Student: The target is a DUF2958 domain-containing protein from Verrucomicrobiaceae: MPLIPEHLRRELVLNYRITDVAPHAEVATPDHRPEVRLFTPNANAVWLLTELNPDTNVAFGLGDLGVGSPELGYIDLDELEALAAVEGFEIEVDLEFDTMRRLSEWAERARVAGRIEDW

The starting binder is a nanobody: QVQLVESGGGLVQPGGSLRLSCAASGFTLSDYWMSWVRQAPGEGFEWVSSINQGGITFDGDSAKGRFTTSRDDAKNTLYLQMSNLQPEDTGVYYCATVGIWRSRDEKGSWGQGTQVTVSS

Predicted starting complex, target first:
């Protein structure tokens, strides 16, 4: 079973494609709203994802692995999906997650707090 | 290239102890979230334990009270200390990485595994 529901995956891929073609319009990378929140109920990790490259299965977003240092970066979904298939290791999608905030706003708030907080 | 090599498995009697090692090369182990998983014969993978970059551990139900995950940063090595082993702990034990990568060219890894057999 895929970790990310198809409709959410499609939103991430659309954002990736927008970013991929943006250089002709602007120098800066687009600042997308996160579309997907993943979390581990028993390991204090949270990922807010904005983009997914469908060819490599590599996402981009803000990750907080529970150590006081949330980071923007690349998330290998092959890696996460392999662990999510392991009995007892739970990674869940937050089906209620919806935000008007851009990833940069989430990242700055998390940097100040030392963790990804609800906003 | 990122590589993980598990060792320390073997045959042990019920109630016995083993210490597994996972030597990392090609990356600094303490920069990543590390996990132990196991696979019994004919079964799927089961999560045993994880340790985050800060050294805080999270244990699966099978590990609570019996297994301890630790890390030696100087040796770039992850450990699993197992005690009071029972036949149902028999299987191949793997270590694995999860991370937030700075380059899309970086990938996580699983080791080849080390066999643990608990039998009289």
């Amino acid at each position: 079973m895929p970790l990310i529901p198809e409709h959410l995956r499609r939103e991430l891929v659309l954002n990736y494609r927008i970013t991929d073609v943006a250089p002709h319009a602007e120098v800066a990378t687009p600042d997308h709203r996160p579309e997907v929140r993943l979390f581990t109920p028993n390991a204090n990790a949270v990922w807010l994802l904005t983009e997914l490259n469908p060819d490599t299965n590599v996402a981009f977003g803000l990750g907080d692995l529970g150590v006081g240092s949330p980071e923007l970066g690349y998330i290998d979904l092959d890696e996460l999906e392999a662990l999510a298939a392991v009995e007892g290791f739970e990674i869940e999608v937050d089906l209620e997650f919806d935000t008007m905030r851009r990833l940069s706003e989430w990242a700055e708030r998390a940097r100040v707090a030392g963790r990804i907080e609800d906003w | 290239q990122v590589q993980l090599v598990e060792s320390g498995g073997g045959l042990v009697q019920p109630g016995g102890s083993l210490r597994l090692s996972c030597a990392a090369s090609g990356f600094t182990l303490s920069d990543y979230w590390m996990s132990w998983v196991r696979q019994a014969p004919g079964e799927g993978f089961e999560w045993v334990s994880s340790i985050n970059q800060g050294g805080i551990t999270f244990d699966g139900d099978s590990a609570k009270g019996r297994f301890t995950t630790s890390r030696d940063d100087a040796k770039n090595t992850l450990y699993l200390q197992m005690s009071n082993l029972q036949p149902e702990d028999t299987g191949v034990y793997y270590c694995a990485t999860v991370g937030i990568w700075r380059s899309r060219d970086e990938k996580g890894s699983w080791g080849q595994g080390t066999q643990v057999t608990v039998s009289s």

Where do they meet?

Tutor: The structures and binding outcomes here are all computational estimates, with nothing measured. Numbering runs sequentially along each chain, not by an antibody scheme. The binder's CDR3 loop lies against target Tyr74 and the acidic Asp76, Asp78 and Glu79. CDR1 and CDR2 cover the region around target Ala43 and Leu65, while the framework meets target Val86 through Phe89. Each variant builds on the template, the best design so far.

Student: What about changing binder glycine 99 to proline and arginine 104 to isoleucine? In CDR3, the glycine backbone hydrogen-bonds to target Glu79, and the arginine rests on target Tyr74.

Tutor: The pair is expected to hurt. No reliable pose emerges. Proline lacks a backbone NH to donate, but either mutation could be responsible.

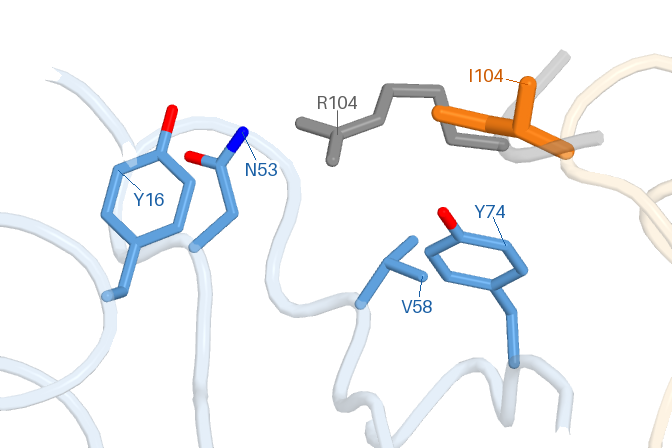
Arginine 104 to isoleucine near target Val58 and Tyr74, with the old side chain gray, the new orange and target residues blue. Throughout, dashed lines are the polar contacts of just the one model drawn; the text follows the consensus of the predictions, so the two can differ.

Student: And threonine 97 to phenylalanine? This CDR3 residue only grazes target Glu79.

Tutor: The calculation disfavors it and gives no dependable pose. Perhaps the ring is too bulky here.

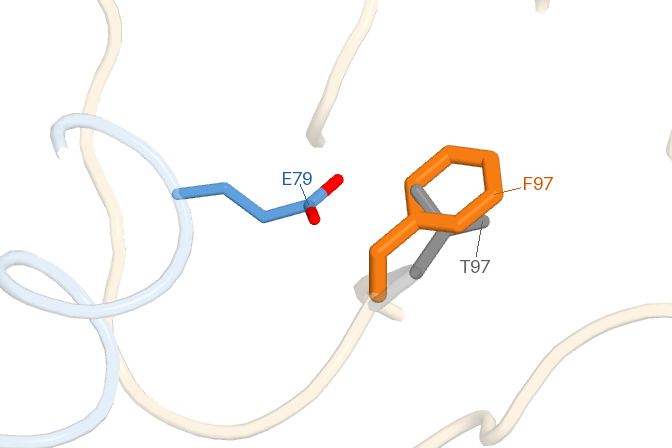
Threonine 97 to phenylalanine near target Glu79, overlaid on the template's pose.

Student: What about arginine 104 to methionine alone, beside target Tyr74?

Tutor: It comes out behind in the prediction. The binder's placement is uncertain, so contacts cannot explain why.

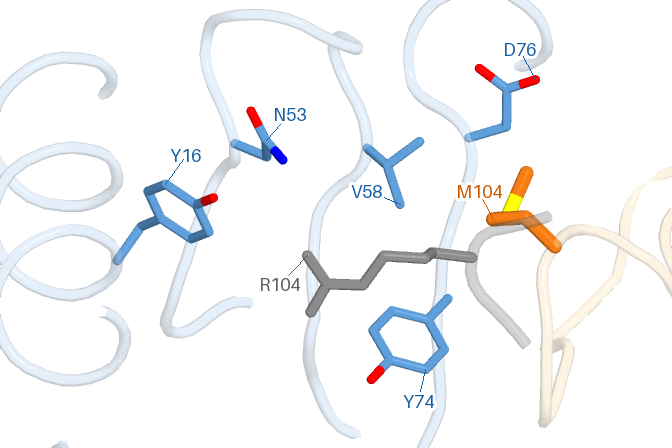
Arginine 104 to methionine near target Tyr74 and Asp76.

Student: And threonine 97 to methionine, at the edge of target Glu79?

Tutor: That is expected to hurt. Again there is no trustworthy pose, but both replacements suggest a preference for something small or polar.

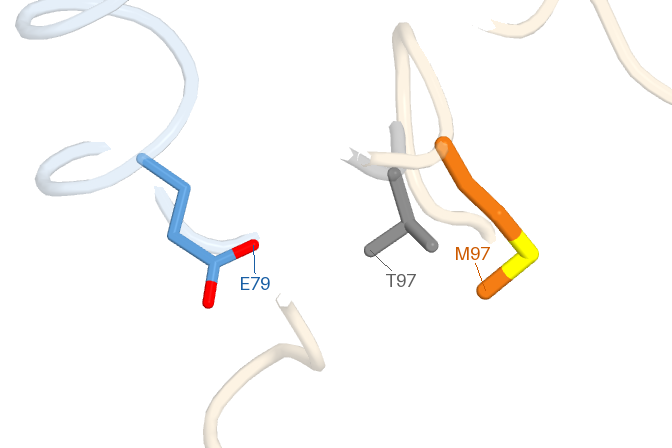
Threonine 97 to methionine near target Glu79.

Student: Suppose we change tryptophan 101 to arginine and arginine 104 to proline. Both touch target Tyr74, and the tryptophan also hydrogen-bonds to its backbone and to target Glu79.

Tutor: The modelled interface improves greatly, making this the template. Binder Arg101 keeps the backbone bond and forms a salt bridge with Glu79, while Pro104 still touches Tyr74. Binder Gly108 gains a backbone hydrogen bond to target Asp76, though binder Asn52 loses its bond to target Gly66. A positive charge plausibly suits this acidic patch, but neither mutation is tested alone.

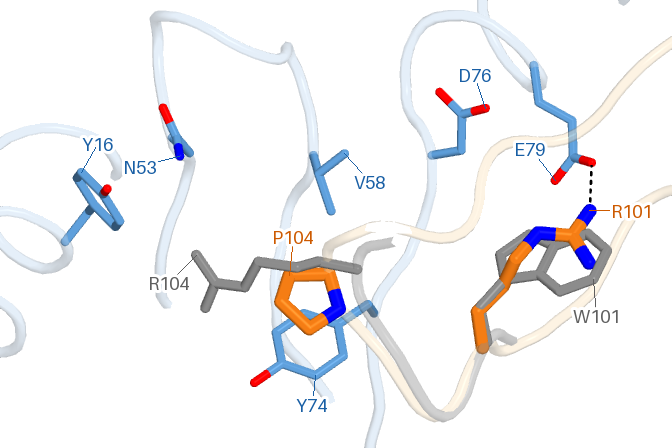
Tryptophan 101 to arginine and arginine 104 to proline near target Tyr74 and Glu79.

Student: What about glycine 54 to serine in CDR2, which brushes target Val67?

Tutor: The prediction is essentially unchanged, so glycine stays. Serine makes the same marginal contact.

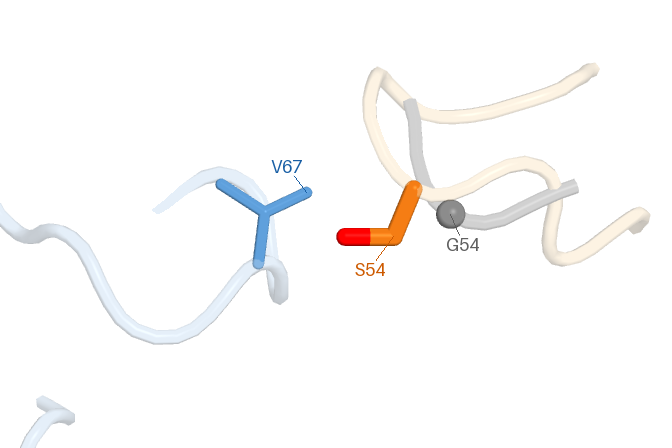
Glycine 54 to serine near target Val67.

Student: And phenylalanine 58 to valine? That CDR2 ring sits against target Ala43.

Tutor: The modelled interface deteriorates. Valine only skims target Asn42, and binder Lys107 loses contacts with target Thr56 and Asp76. Valine is probably too small to replace the ring.

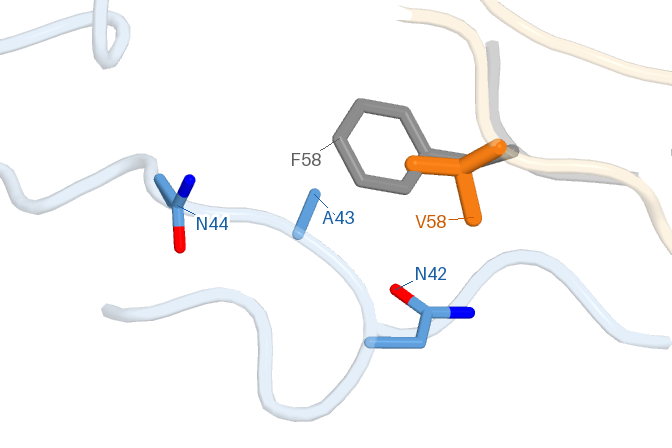
Phenylalanine 58 to valine near target Asn42, Ala43 and Asn44.

Student: How about isoleucine 56 to glycine with isoleucine 100 to methionine? The first, in CDR2, has no consistent contact; the second, in CDR3, covers target Gly63, Glu71, Gly73 and Ile75.

Tutor: This variant is disfavored by the calculation. Methionine adds target Leu62 and Leu72, and binder position 56 still lacks a partner, so the contacts leave the result unexplained.

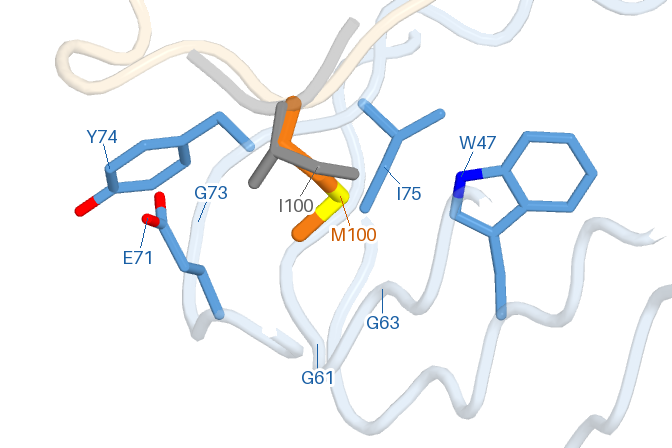
Isoleucine 100 to methionine near target Gly63, Glu71 and Gly73.

Student: What of tryptophan 33 to methionine with proline 104 to tryptophan? The CDR1 tryptophan touches target Thr40, Ala43 and Phe89, and the proline touches target Tyr74.

Tutor: The pair comes out ahead in the prediction and becomes the template. Binder Trp104 spreads across target Tyr16, Glu51, Asn53, Val58, Ala59, Phe60 and Tyr74, and its backbone hydrogen-bonds to target Thr56. Binder Met33 makes only light contact. The broad new ring packing may outweigh what CDR1 gives up, though the two effects are not separated.

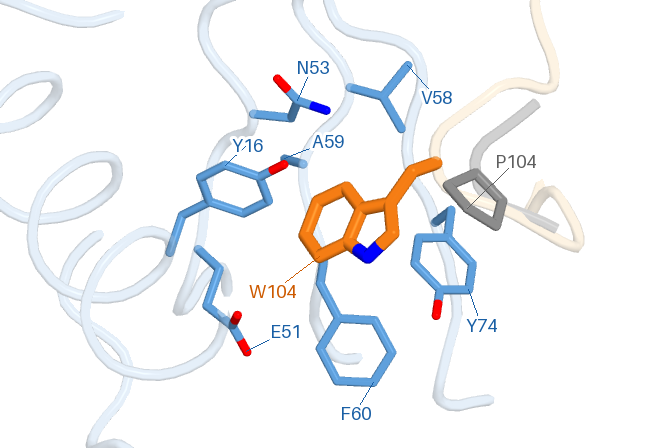
Proline 104 to tryptophan near target Tyr16, Val58, Phe60 and Tyr74.

Student: And serine 103 to asparagine, in CDR3? It lightly touches target Val58 and Tyr74.

Tutor: The calculation shows no clear preference, and the template stays. Asparagine is just as peripheral.

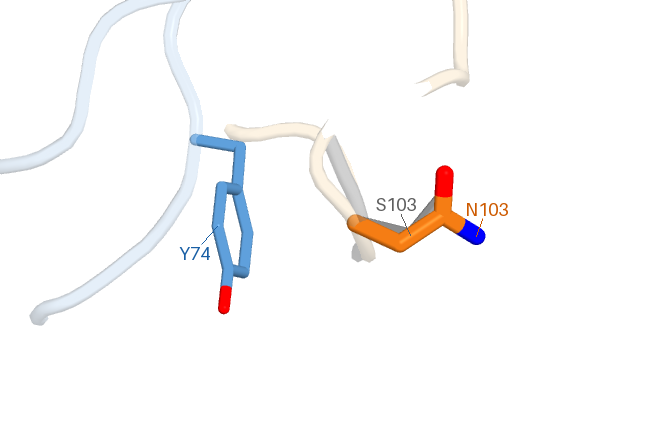
Serine 103 to asparagine near target Tyr74.

Student: What about serine 103 to aspartate, with those same neighbours?

Tutor: It comes out about level, so serine remains. Aspartate scarcely reaches the target either, which may explain the tolerance.

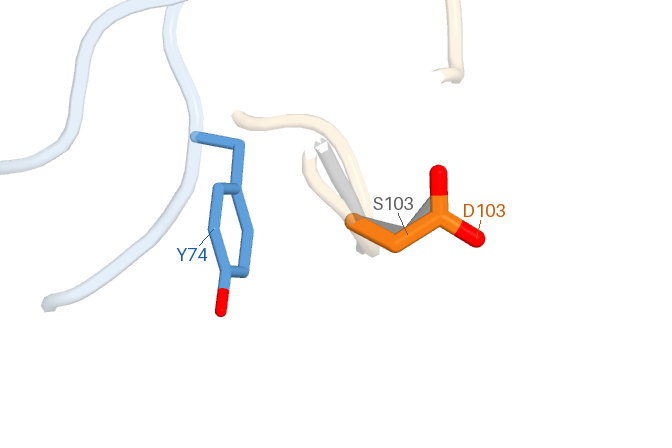
Serine 103 to aspartate near target Tyr74.

Student: Consider phenylalanine 58 to isoleucine with glycine 108 to glutamate. The ring now spans target Asn42 through Asn44, and the CDR3 glycine's backbone bonds to target Asp76.

Tutor: The modelled interface deteriorates sharply. Isoleucine retains only target Ala43, and the glutamate's backbone bonds to target Glu79 instead. Lost ring packing and added negative charge beside an acidic patch could both contribute.

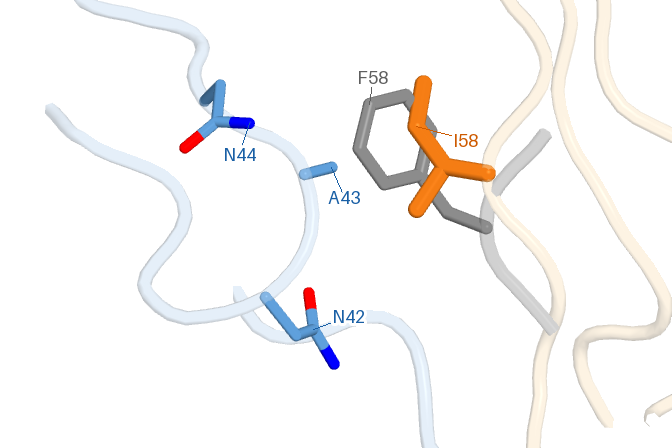
Phenylalanine 58 to isoleucine near target Asn42, Ala43 and Asn44.

Student: And valine 98 to glutamate? This CDR3 valine leans on target Leu83, with a backbone bond to target Glu79.

Tutor: It is expected to hurt badly. No reliable pose is found, but a carboxylate would probably be ill suited between a leucine and another acid.

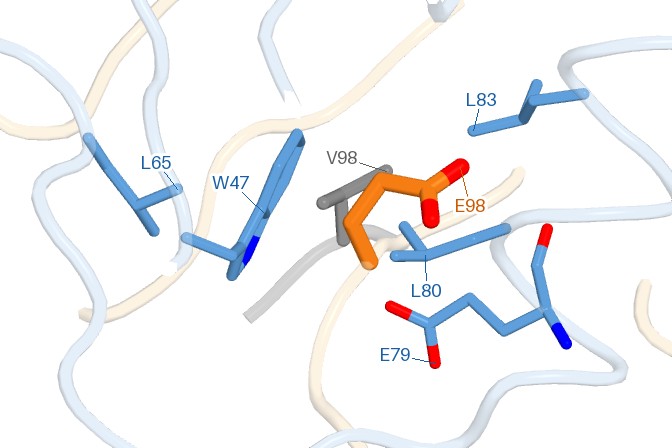
Valine 98 to glutamate near target Glu79 and Leu83, overlaid on the template's pose.

Student: What about phenylalanine 58 to leucine, over target Asn42 through Asn44?

Tutor: That falls far behind in the prediction. The binder adopts a different pose, with the leucine against target Ala82, Leu83 and Val86. The flat aromatic ring may help hold the original arrangement.

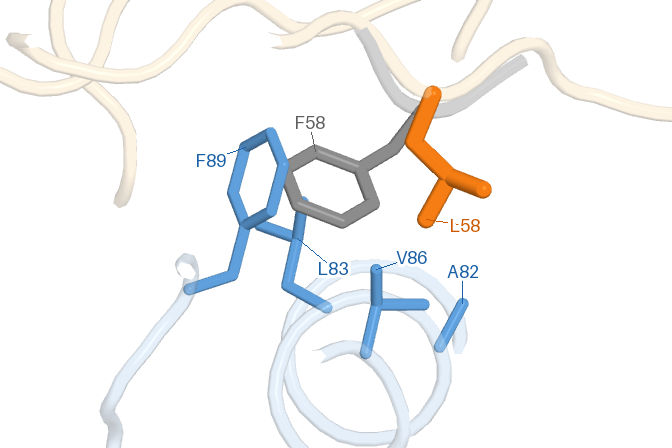
Phenylalanine 58 to leucine near target Ala82, Leu83 and Val86, with the old binder overlaid on the new pose.

Student: And asparagine 52 to arginine, where CDR2 meets target Val67?

Tutor: The calculation strongly disfavors it. Arginine hydrogen-bonds to the backbones of target Ala43 and Gly66, but binder Gln53 loses target Leu65 and binder Phe58 loses target Asn44. The long side chain seems to gain its bonds at its neighbours' expense.

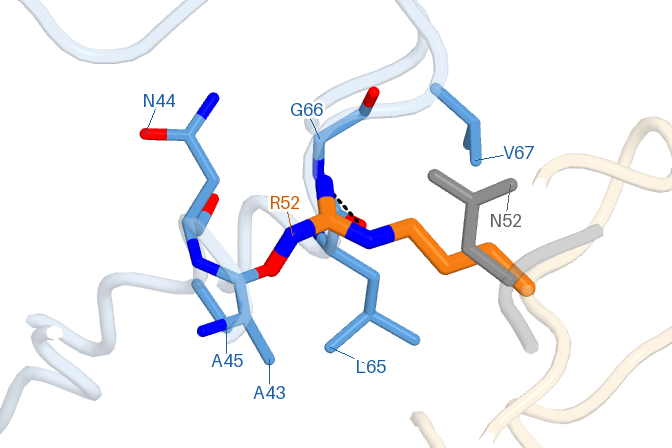
Asparagine 52 to arginine near target Ala43, Gly66 and Val67.

Student: How about isoleucine 100 to phenylalanine with tryptophan 104 to proline? The isoleucine covers target Gly63, Glu71 and Gly73; the tryptophan covers the patch around target Phe60.

Tutor: Together they are expected to hurt. Phenylalanine reaches additional residues, including target Trp47 and Leu62, but proline keeps only target Tyr74. Losing the tryptophan's packing is a likely cost, though phenylalanine may share the blame.

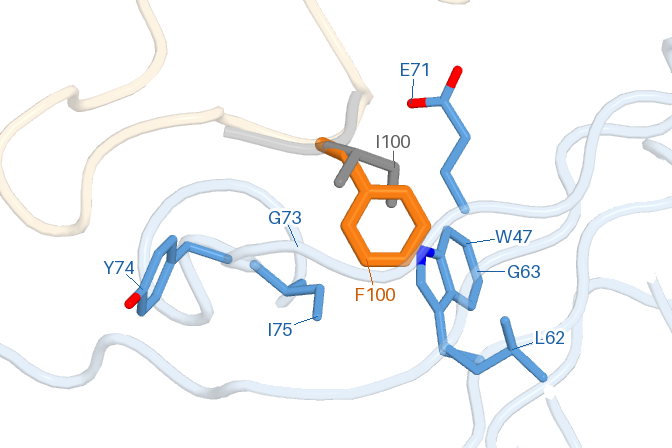
Isoleucine 100 to phenylalanine near target Trp47, Leu62 and Tyr74.

Student: And valine 98 to leucine, beside target Glu79 and Leu83?

Tutor: The calculation favors it, and it becomes the template. Leucine nestles against target Trp47, Glu79, Leu80 and Leu83, while binder Thr97 regains a hydrogen bond to Glu79. A larger nonpolar side chain probably fills this mostly hydrophobic space better, without glutamate's charge.

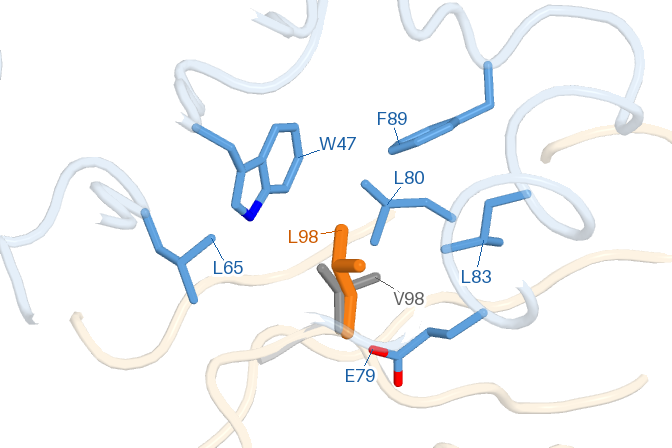
Valine 98 to leucine near target Trp47, Leu80 and Leu83.

Student: Which design is best overall?

Tutor: That one, far ahead of the start in the prediction and with a confidently modelled interface. It carries Met33, Leu98, Arg101 and Trp104: QVQLVESGGGLVQPGGSLRLSCAASGFTLSDYMMSWVRQAPGEGFEWVSSINQGGITFDGDSAKGRFTTSRDDAKNTLYLQMSNLQPEDTGVYYCATLGIRRSWDEKGSWGQGTQVTVSS

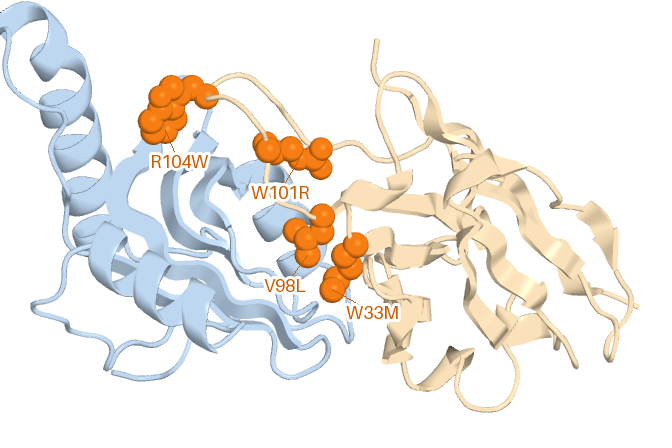
The final complex, with the target pale blue, the binder pale orange and the changed side chains as orange spheres.

Student: So what does this target want from a binder?

Tutor: The predictions favor a CDR3 that combines hydrophobic packing with well-placed positive charge. That means leucine at 98 against target Trp47 and Leu83, and tryptophan at 104 across target Tyr16, Phe60 and Tyr74. Binder Arg101 pairs with target Glu79, and binder Lys107 with target Asp76 and Asp78. Of the retained mutations, only Leu98 is tested alone.

They also favor keeping binder Phe58 aromatic, Thr97 and Asn52 compact and polar, and, more tentatively, isoleucine at 100. The unchanged framework residues Phe45 and Trp47 supply backbone bonds to target Glu87. Avoid acid at binder position 98 and possibly 108, bulk at 52 or 97, and aliphatic replacements at 58. Extra contacts alone do not guarantee better predicted binding.